Nanobody mutations against an XRE family regulator from Kyrpidia

The target is an XRE family transcriptional regulator from Kyrpidia, or possibly one domain of it: MTGLTRLEILRRARGWTQTDVSRMIGVSGGLISHIERRVRSSYPKLRRALSELYGVPEESLFDDLGMARLIDAEALRRLAG

The starting nanobody, numbered sequentially along its chain, is: QVQLVESGGGLVQAGGSLRLSCAASGSISSLYSTGWYRQAPGKQRELVATIAFDGYANYADSVKGRFTISRDNAKNTVYLQMNSLKPEDTAVYYCRHSQQYGDDYDDYWGQGTQVTVSS

Predicted complex (target, then binder):
Amino acid sequence: MTGLTRLEILRRARGWTQTDVSRMIGVSGGLISHIERRVRSSYPKLRRALSELYGVPEESLFDDLGMARLIDAEALRRLAG
Amino acid sequence: QVQLVESGGGLVQAGGSLRLSCAASGSISSLYSTGWYRQAPGKQRELVATIAFDGYANYADSVKGRFTISRDNAKNTVYLQMNSLKPEDTAVYYCRHSQQYGDDYDDYWGQGTQVTVSS
């Protein structure tokens, strides 16, 4: 299994689809997918919105370049466990 | 460019009901979400409920079955009907309206309204 982003893990833990998230913060449906798949970097207001939505600090979700942080495969197997 | 006016908070006995309103005015985009977050003293602000431009509603697990969010499109007003209120619902409730227009994402917060549920 390739790595997943922390964003995807948090979203799945809440039982939300990517479309649900886009509707909760008022962005296009494709944007959440692109950010979670690391196809594009995030912008400041989006990082804040997702931080507020999930209730975690922005730096736990995004690196210094605004790309969604990956969770490693071993940590993922423990969570799926 | 969006103004939010909140109303409907107050003090209520446990088991009671309140209805919050959030009226939006100004330049509303076609891609938006309006709803409520709440913050109790010493706690992180948390999502309560949202309603999207297409009418899709989402709720925090802690309020499902007790709270209902709805929108009156003619008035650009979103309502949160809060039934079966519990002391743990005590918080400042903030209306939030967020929208995307082109490359811009705009995020607006109301002033907050206190909801206090006494036992």

Every structure and binding outcome described here comes from prediction, with nothing measured.

The first mutant combines N58F in CDR2 with Y105F in CDR3. Asn58 rests against target Met24, while Tyr105 lies among target Ile25, Val27, Tyr43, Lys45 and Ala49 and hydrogen bonds to the Ile25 backbone. The pair is predicted to bind far better and becomes the reference. Phe58 spreads over Asp20, Arg23 and Met24 on a target helix, and Phe105 gives up the hydrogen bond but reaches target Leu46. Added nonpolar contact probably outweighs the loss of that bond and of one from binder Tyr56 to Asp20, though neither mutation can be credited separately.

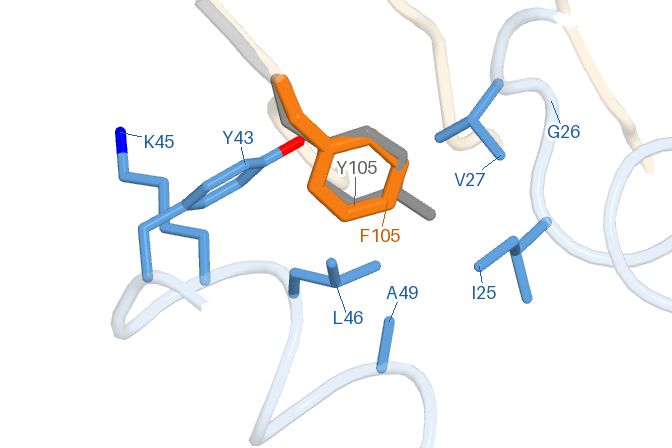
Y105F beside target Ile25, Val27, Lys45 and Leu46, with the old side chain gray, the new one orange and target residues blue. Here and below, any dashes link polar atoms that lie close in one sampled model; a bond that most other predictions lack is treated as absent in the text.

Next come S33I, Y56F and R96P, one in each CDR. Ser33 hydrogen bonds to the backbone of target Arg23 and Met24, Tyr56 leans on Arg23, and Arg96 grazes target Ile25 and Ala49. Predicted binding is sharply reduced, and no reliable complex emerges. Isoleucine cannot make the serine's side-chain bonds, and proline may distort the base of CDR3.

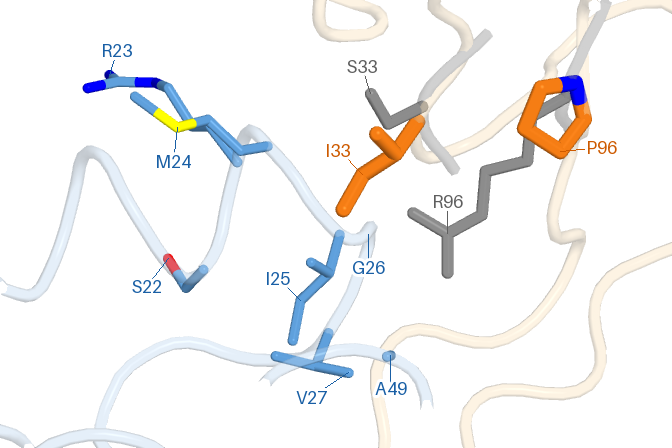
S33I and R96P laid onto the reference pose, near target Arg23, Met24, Ile25 and Ala49.

Y56W and F58E replace the CDR2 rings that cover target Arg23 and, in the case of Phe58, also Asp20 and Met24. This mutant is predicted to bind much worse. The nanobody shifts, with Trp56 taking over those target residues and Glu58 touching Met24 and hydrogen bonding to target Trp16. Binder Asp54 no longer lies against Arg23. A carboxylate may be a poor cover for methionine, especially near the acidic Asp20.

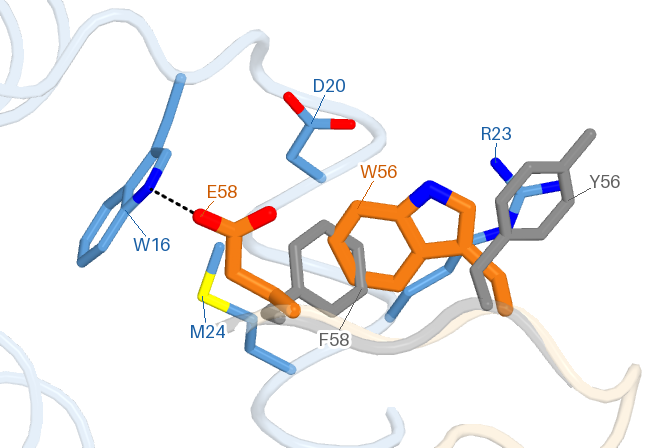
F58E and Y56W with target Trp16, Asp20, Arg23 and Met24.

D107E lengthens a CDR3 residue that has no consistent contact with the target. It is predicted to strengthen binding, and the mutant becomes the reference. Framework Gln44 gains hydrogen bonds to target Ser51 and Val56, while CDR1 loses some contacts. Glu107 itself comes near the like-charged target Glu52, so its own contacts do not explain the gain, which may be indirect.

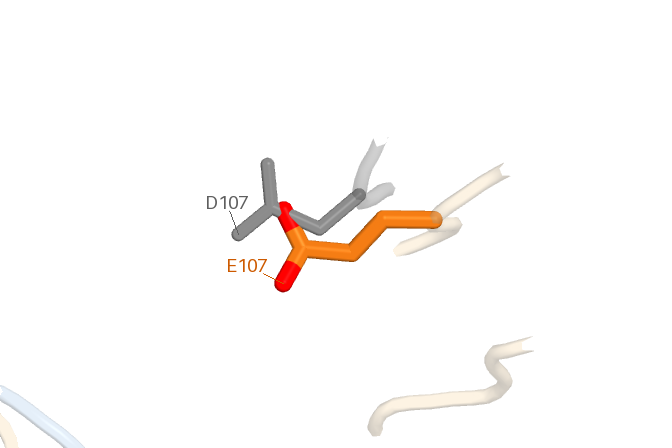
D107E, with no target residue close enough to be drawn.

S33G, F58L and F105Y are then tried together. Ser33 now touches target Met24, Phe58 covers Asp20, Arg23 and Met24, and Phe105 nestles among target Ile25, Val27, Lys45 and Leu46. The combination is predicted to be strongly deleterious and yields no dependable pose. Two side chains shrink over Met24 while a hydroxyl returns to a largely nonpolar site, and any of these could contribute.

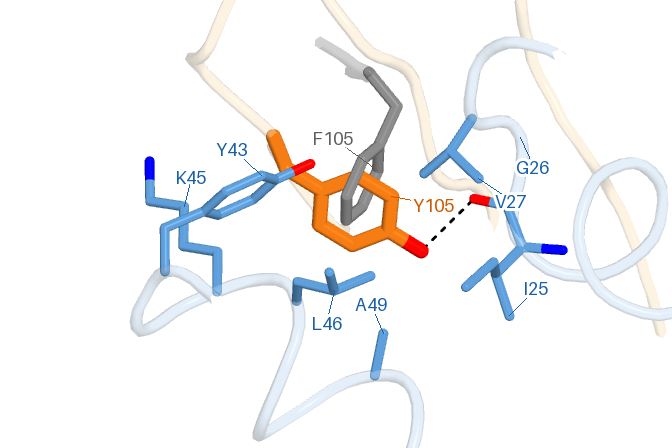
F105Y among target Ile25, Val27, Lys45 and Leu46.

Another mutant carries Y56Q, D104T and F105R. Tyr56 contacts target Arg23, Asp104 hydrogen bonds to target Tyr43 and forms a salt bridge with Lys45, and Phe105 occupies the adjacent hydrophobic patch. Predicted binding falls steeply, with no trustworthy placement of the nanobody. Removing an acid and adding a base beside Lys45 plausibly turns attraction into repulsion.

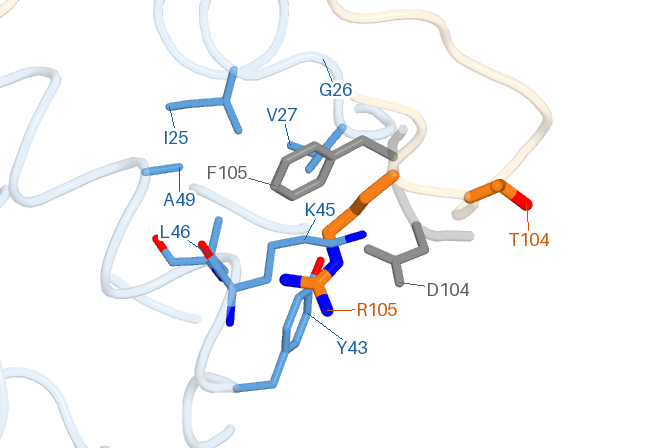
F105R and D104T superimposed on the reference pose, by target Ile25, Tyr43, Lys45 and Leu46.

Q100Y and D104N both lie in CDR3, where Gln100 rests on target loop residues Val27 and Ser28 and Asp104 engages target Tyr43 and Lys45. Together they are predicted to weaken binding greatly, and the complex cannot be modelled with confidence. Asparagine keeps the shape of aspartate without the charge that suits Lys45, and tyrosine may crowd the loop.

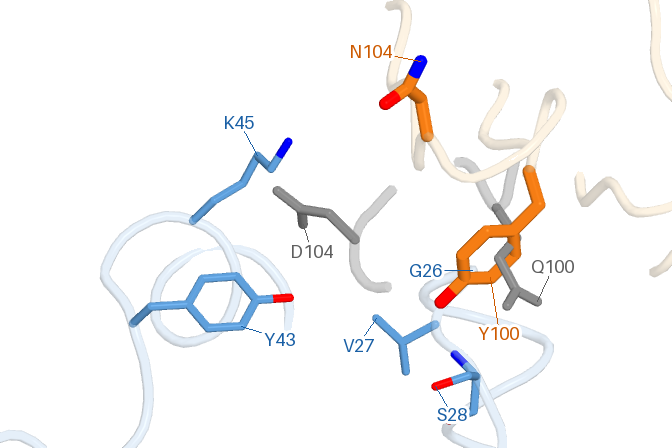
Q100Y and D104N placed on the reference pose, with target Val27, Ser28, Tyr43 and Lys45.

S33E and S98G exchange two serines, one touching target Met24 and the other hydrogen bonding to the backbone of target Ile25. The mutant is predicted to bind far worse and has no convincing pose. Glutamate may be repelled by the backbone carbonyls at the end of this helix, and glycine has no hydroxyl to offer them.

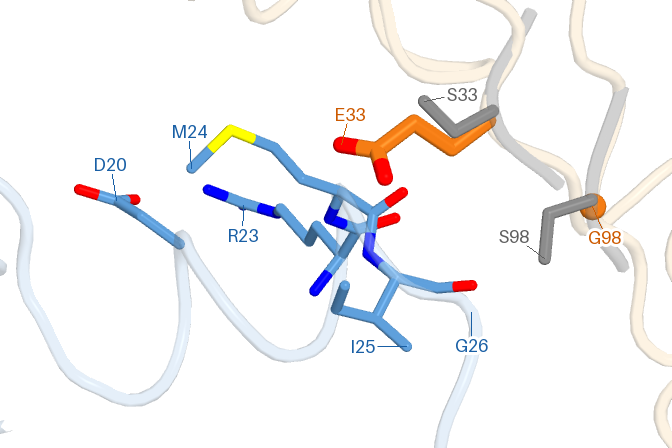
S33E and S98G overlaid on the reference pose, near target Arg23, Met24 and Ile25.

Q100G alone removes the side chain lying on target Val27 and Ser28. Predicted binding is essentially unchanged, and the reference stays. Gly100 only brushes target Gly26, and binder Asp103 picks up target Leu31, while Gln44 and Tyr56 lose contacts. The glutamine side chain appears dispensable.

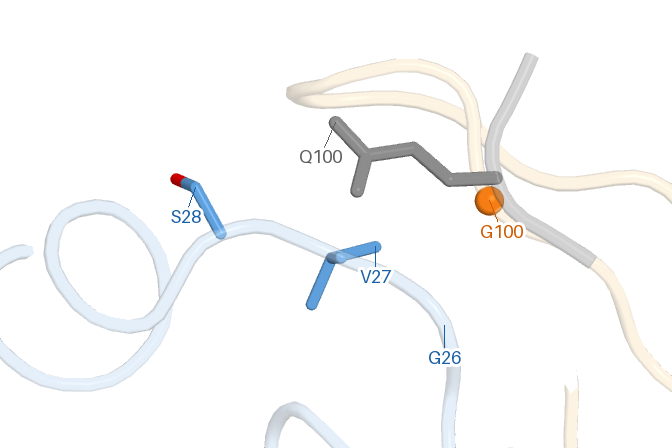
Q100G beside target Gly26, Val27 and Ser28.

S33G and F58L return, this time with Q100V. The old residues touch, respectively, target Met24, the Asp20 to Met24 helix face, and Val27 and Ser28. The set is predicted to diminish binding markedly. Gly33 makes no lasting contact, Val100 sits on target Gly26 and Val27, and both Leu58 and binder Ala52 lose Arg23. Thinner coverage of the helix is a likely cause.

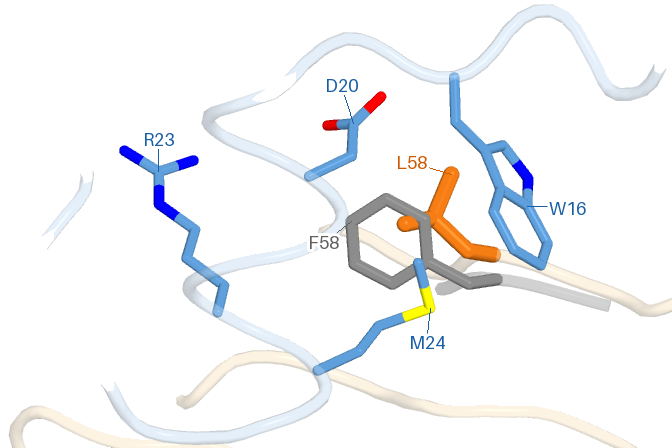
F58L against target Trp16, Asp20, Arg23 and Met24.

F105Q puts a polar amide in place of the ring that contacts target Ile25, Val27, Lys45 and Leu46. On its own it is predicted to be highly deleterious. Gln105 hydrogen bonds to target Tyr43 but reaches neither Ile25 nor Leu46, and binder Gln44 loses its bonds to Ser51 and Val56. A new polar contact apparently cannot repay the lost hydrophobic packing.

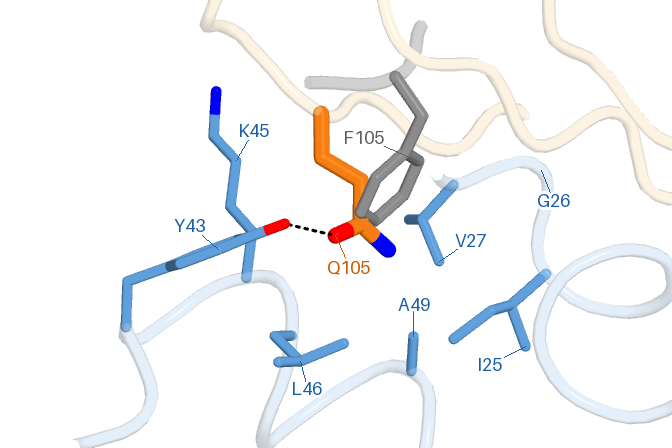
F105Q with target Ile25, Val27, Tyr43, Lys45 and Leu46.

In the mutant with S33I, D54Q and R96L, the outgoing Ser33 touches target Met24, Asp54 forms a salt bridge with target Arg23, and Arg96 hydrogen bonds to the backbone of target Met24 and Ile25. Predicted binding is greatly reduced, with no credible complex. Losing both a charge pair and hydrogen bond donors at the helix end could account for this, though their shares are unknown.

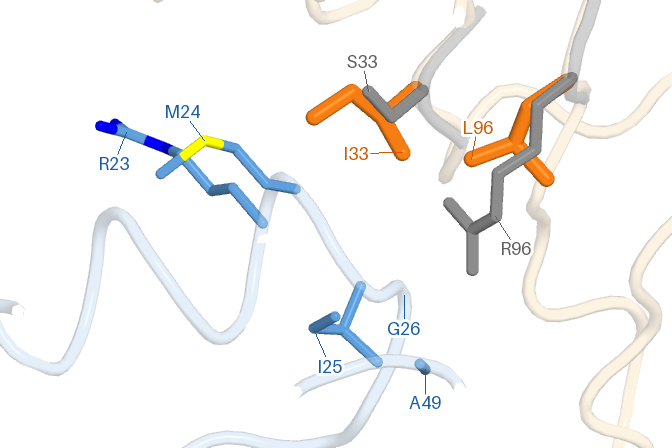
S33I and R96L set onto the reference pose, near target Arg23, Met24 and Ile25.

F58L is now tested alone, replacing the ring over target Asp20, Arg23 and Met24. It is predicted to bind much worse. Leu58 keeps Asp20 and Met24 but misses Arg23, and framework Leu47 loses its hold on target Glu52 and Leu53. Hydrophobicity seems insufficient here without the breadth of a ring. This mutation could by itself explain the poor predictions for the earlier combinations containing it.

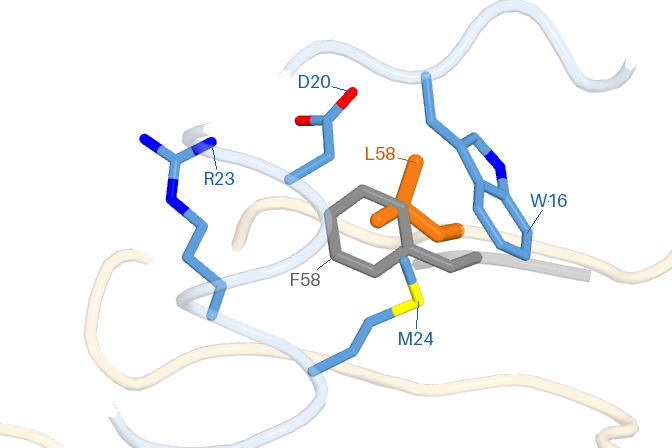
F58L alone, with target Trp16, Asp20, Arg23 and Met24.

F105M offers a flexible, nonpolar side chain where phenylalanine meets target Ile25, Val27, Lys45 and Leu46. It is predicted to weaken binding substantially. Met105 touches target Val27, Tyr43, Lys45 and Ala49 but, like glutamine, misses Ile25 and Leu46, and the binder's Gln44 bonds again disappear. The site seems to need the bulk and rigidity of the ring.

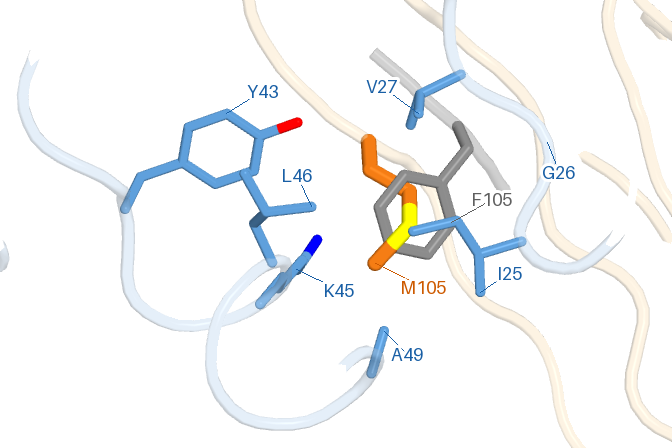
F105M among target Ile25, Val27, Tyr43, Lys45, Leu46 and Ala49.

F53D, Y56R and A57T alter CDR2, where Tyr56 leans on target Arg23 and neither Phe53 nor Ala57 makes regular contact. The trio is predicted to boost binding and becomes the reference. Asp53 forms a salt bridge with Arg23 and Arg56 forms one with target Asp20, while Thr57 stays clear of the target. Matching the opposite charges on neighboring helical turns is the probable benefit, though no mutation is isolated.

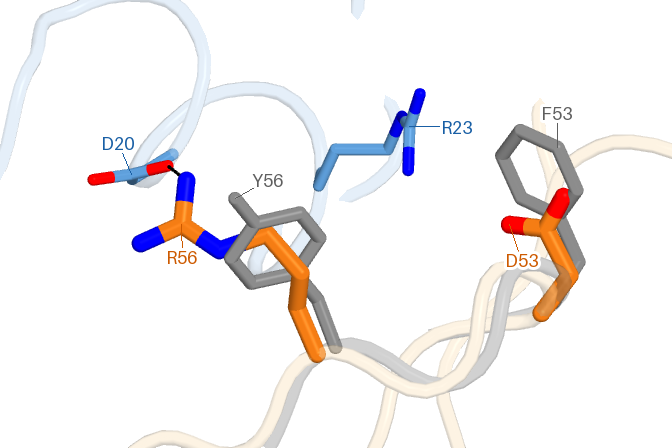
Y56R and F53D with target Asp20 and Arg23.

D53N, D103N and D104Y remove three acids. Asp53 pairs with target Arg23, Asp103 skims target Val27, Leu31 and Tyr43, and Asp104 engages Tyr43 and Lys45. This mutant is predicted to bind worse. None of the new residues keeps a stable contact, although binder Leu31 gains the target loop from Gly26 to Ser28. The lost salt bridges probably explain the decline.

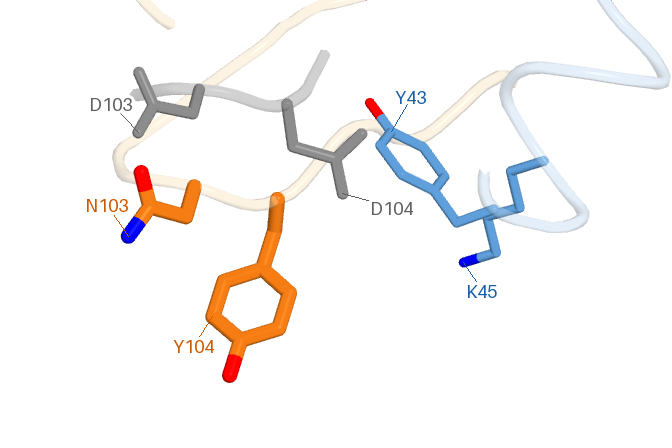
D104Y and D103N near target Tyr43 and Lys45.

F58V shrinks the residue that, in this reference, covers target Trp16, Asp20 and Met24. Predicted binding drops sharply. Val58 retains Trp16 and Met24 but falls short of Asp20, and framework Arg45 and Leu47 lose contacts with target Glu52. As with leucine, a smaller side chain seems to loosen the neighboring framework too.

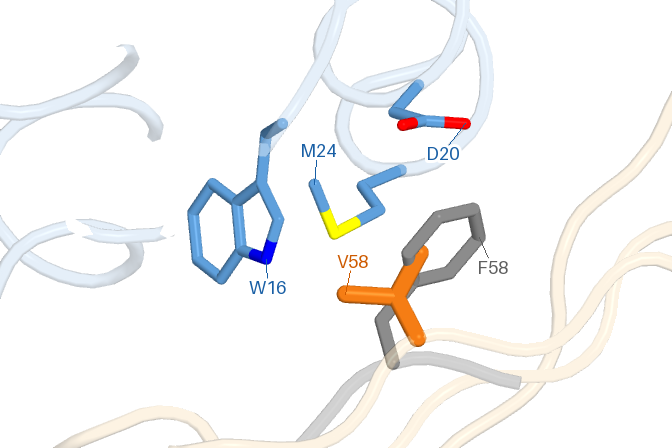
F58V with target Trp16, Asp20 and Met24.

S98D swaps an acid for the hydroxyl that bonds to the target Ile25 backbone. The mutation is predicted to be severely deleterious. Asp98 merely rests against Ile25, the nanobody moves, and framework Gln44 and Arg45 lose contacts. A charged aspartate cannot donate a hydrogen bond, which is probably what this backbone needs.

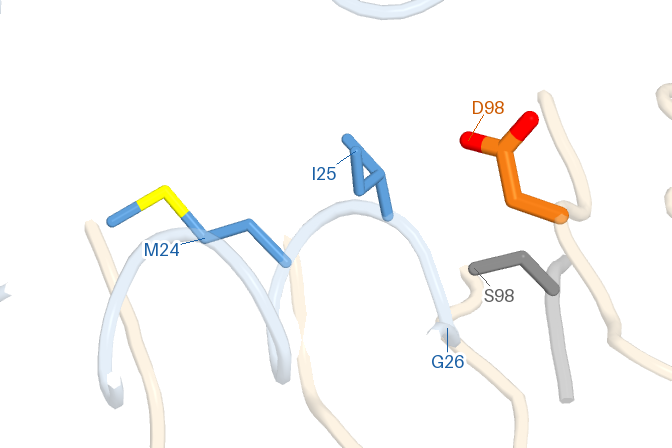
S98D beside target Met24, Ile25 and Gly26.

L31I, A52T and Q100G span the three CDRs. Binder Leu31 has no persistent contact, Ala52 grazes target Arg23, and Gln100 lies on target Gly26 and Val27. Predicted binding is improved, and all three are kept. Ile31 settles against Arg23, while Thr52 and Gly100 make only slight contact. Binder Tyr101 and Gly102 gain backbone hydrogen bonds to target Gly26 and Ser28, and Phe105 regains Leu46. Glycine may let CDR3 fit the loop more closely, but it was predicted to be neutral alone in an earlier reference, so the credit cannot be assigned.

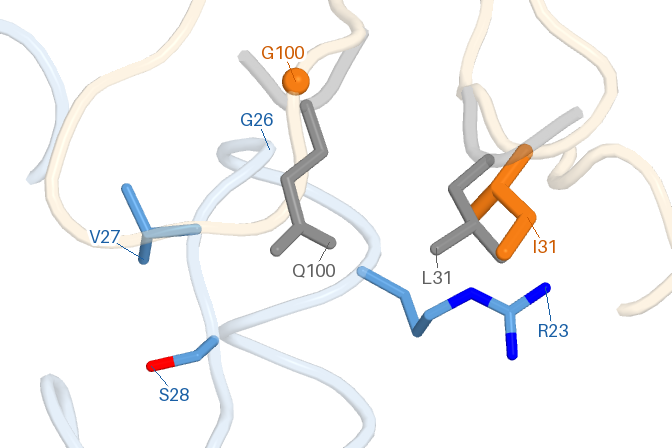
Q100G and L31I with target Arg23, Gly26, Val27 and Ser28.

This mutant is the best overall, has a confidently modelled interface, and is predicted to bind far better than the starting nanobody. It carries L31I, A52T, F53D, Y56R, A57T, N58F, Q100G, Y105F and D107E: QVQLVESGGGLVQAGGSLRLSCAASGSISSIYSTGWYRQAPGKQRELVATITDDGRTFYADSVKGRFTISRDNAKNTVYLQMNSLKPEDTAVYYCRHSQGYGDDFDEYWGQGTQVTVSS

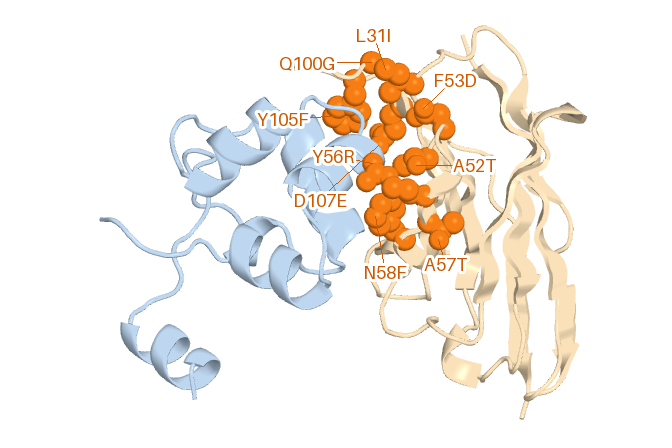
The whole final complex, with the target pale blue, the binder pale orange and side chains that differ from the start as orange spheres.

The predictions favor phenylalanine at two binder positions: 58, over target Trp16, Asp20 and Met24, and 105, against target Ile25, Val27 and Leu46. They also favor hydrogen bond donors facing the target backbone from Arg23 to Ile25, supplied by Ser33, Arg96 and Ser98, although only Ser98 is tested alone.

Around this core, the favored designs match charges, with binder Asp53 and Asp54 at target Arg23, Arg56 at Asp20, Asp103 at Arg40, Asp104 at Lys45 and Glu107 at Arg48. Position 100 needs no side chain, as the neighboring CDR3 backbone can pair with target Gly26 and Ser28. The framework contributes too, through binder Tyr37, Gln44, Arg45 and Leu47 around target Ser51 to Val56. The predictions argue against aliphatic or polar replacements for either phenylalanine, against an acid at 98 and, on evidence from combined mutations only, against replacing Ser33 or Arg96 or removing the acids that face Arg23 and Lys45.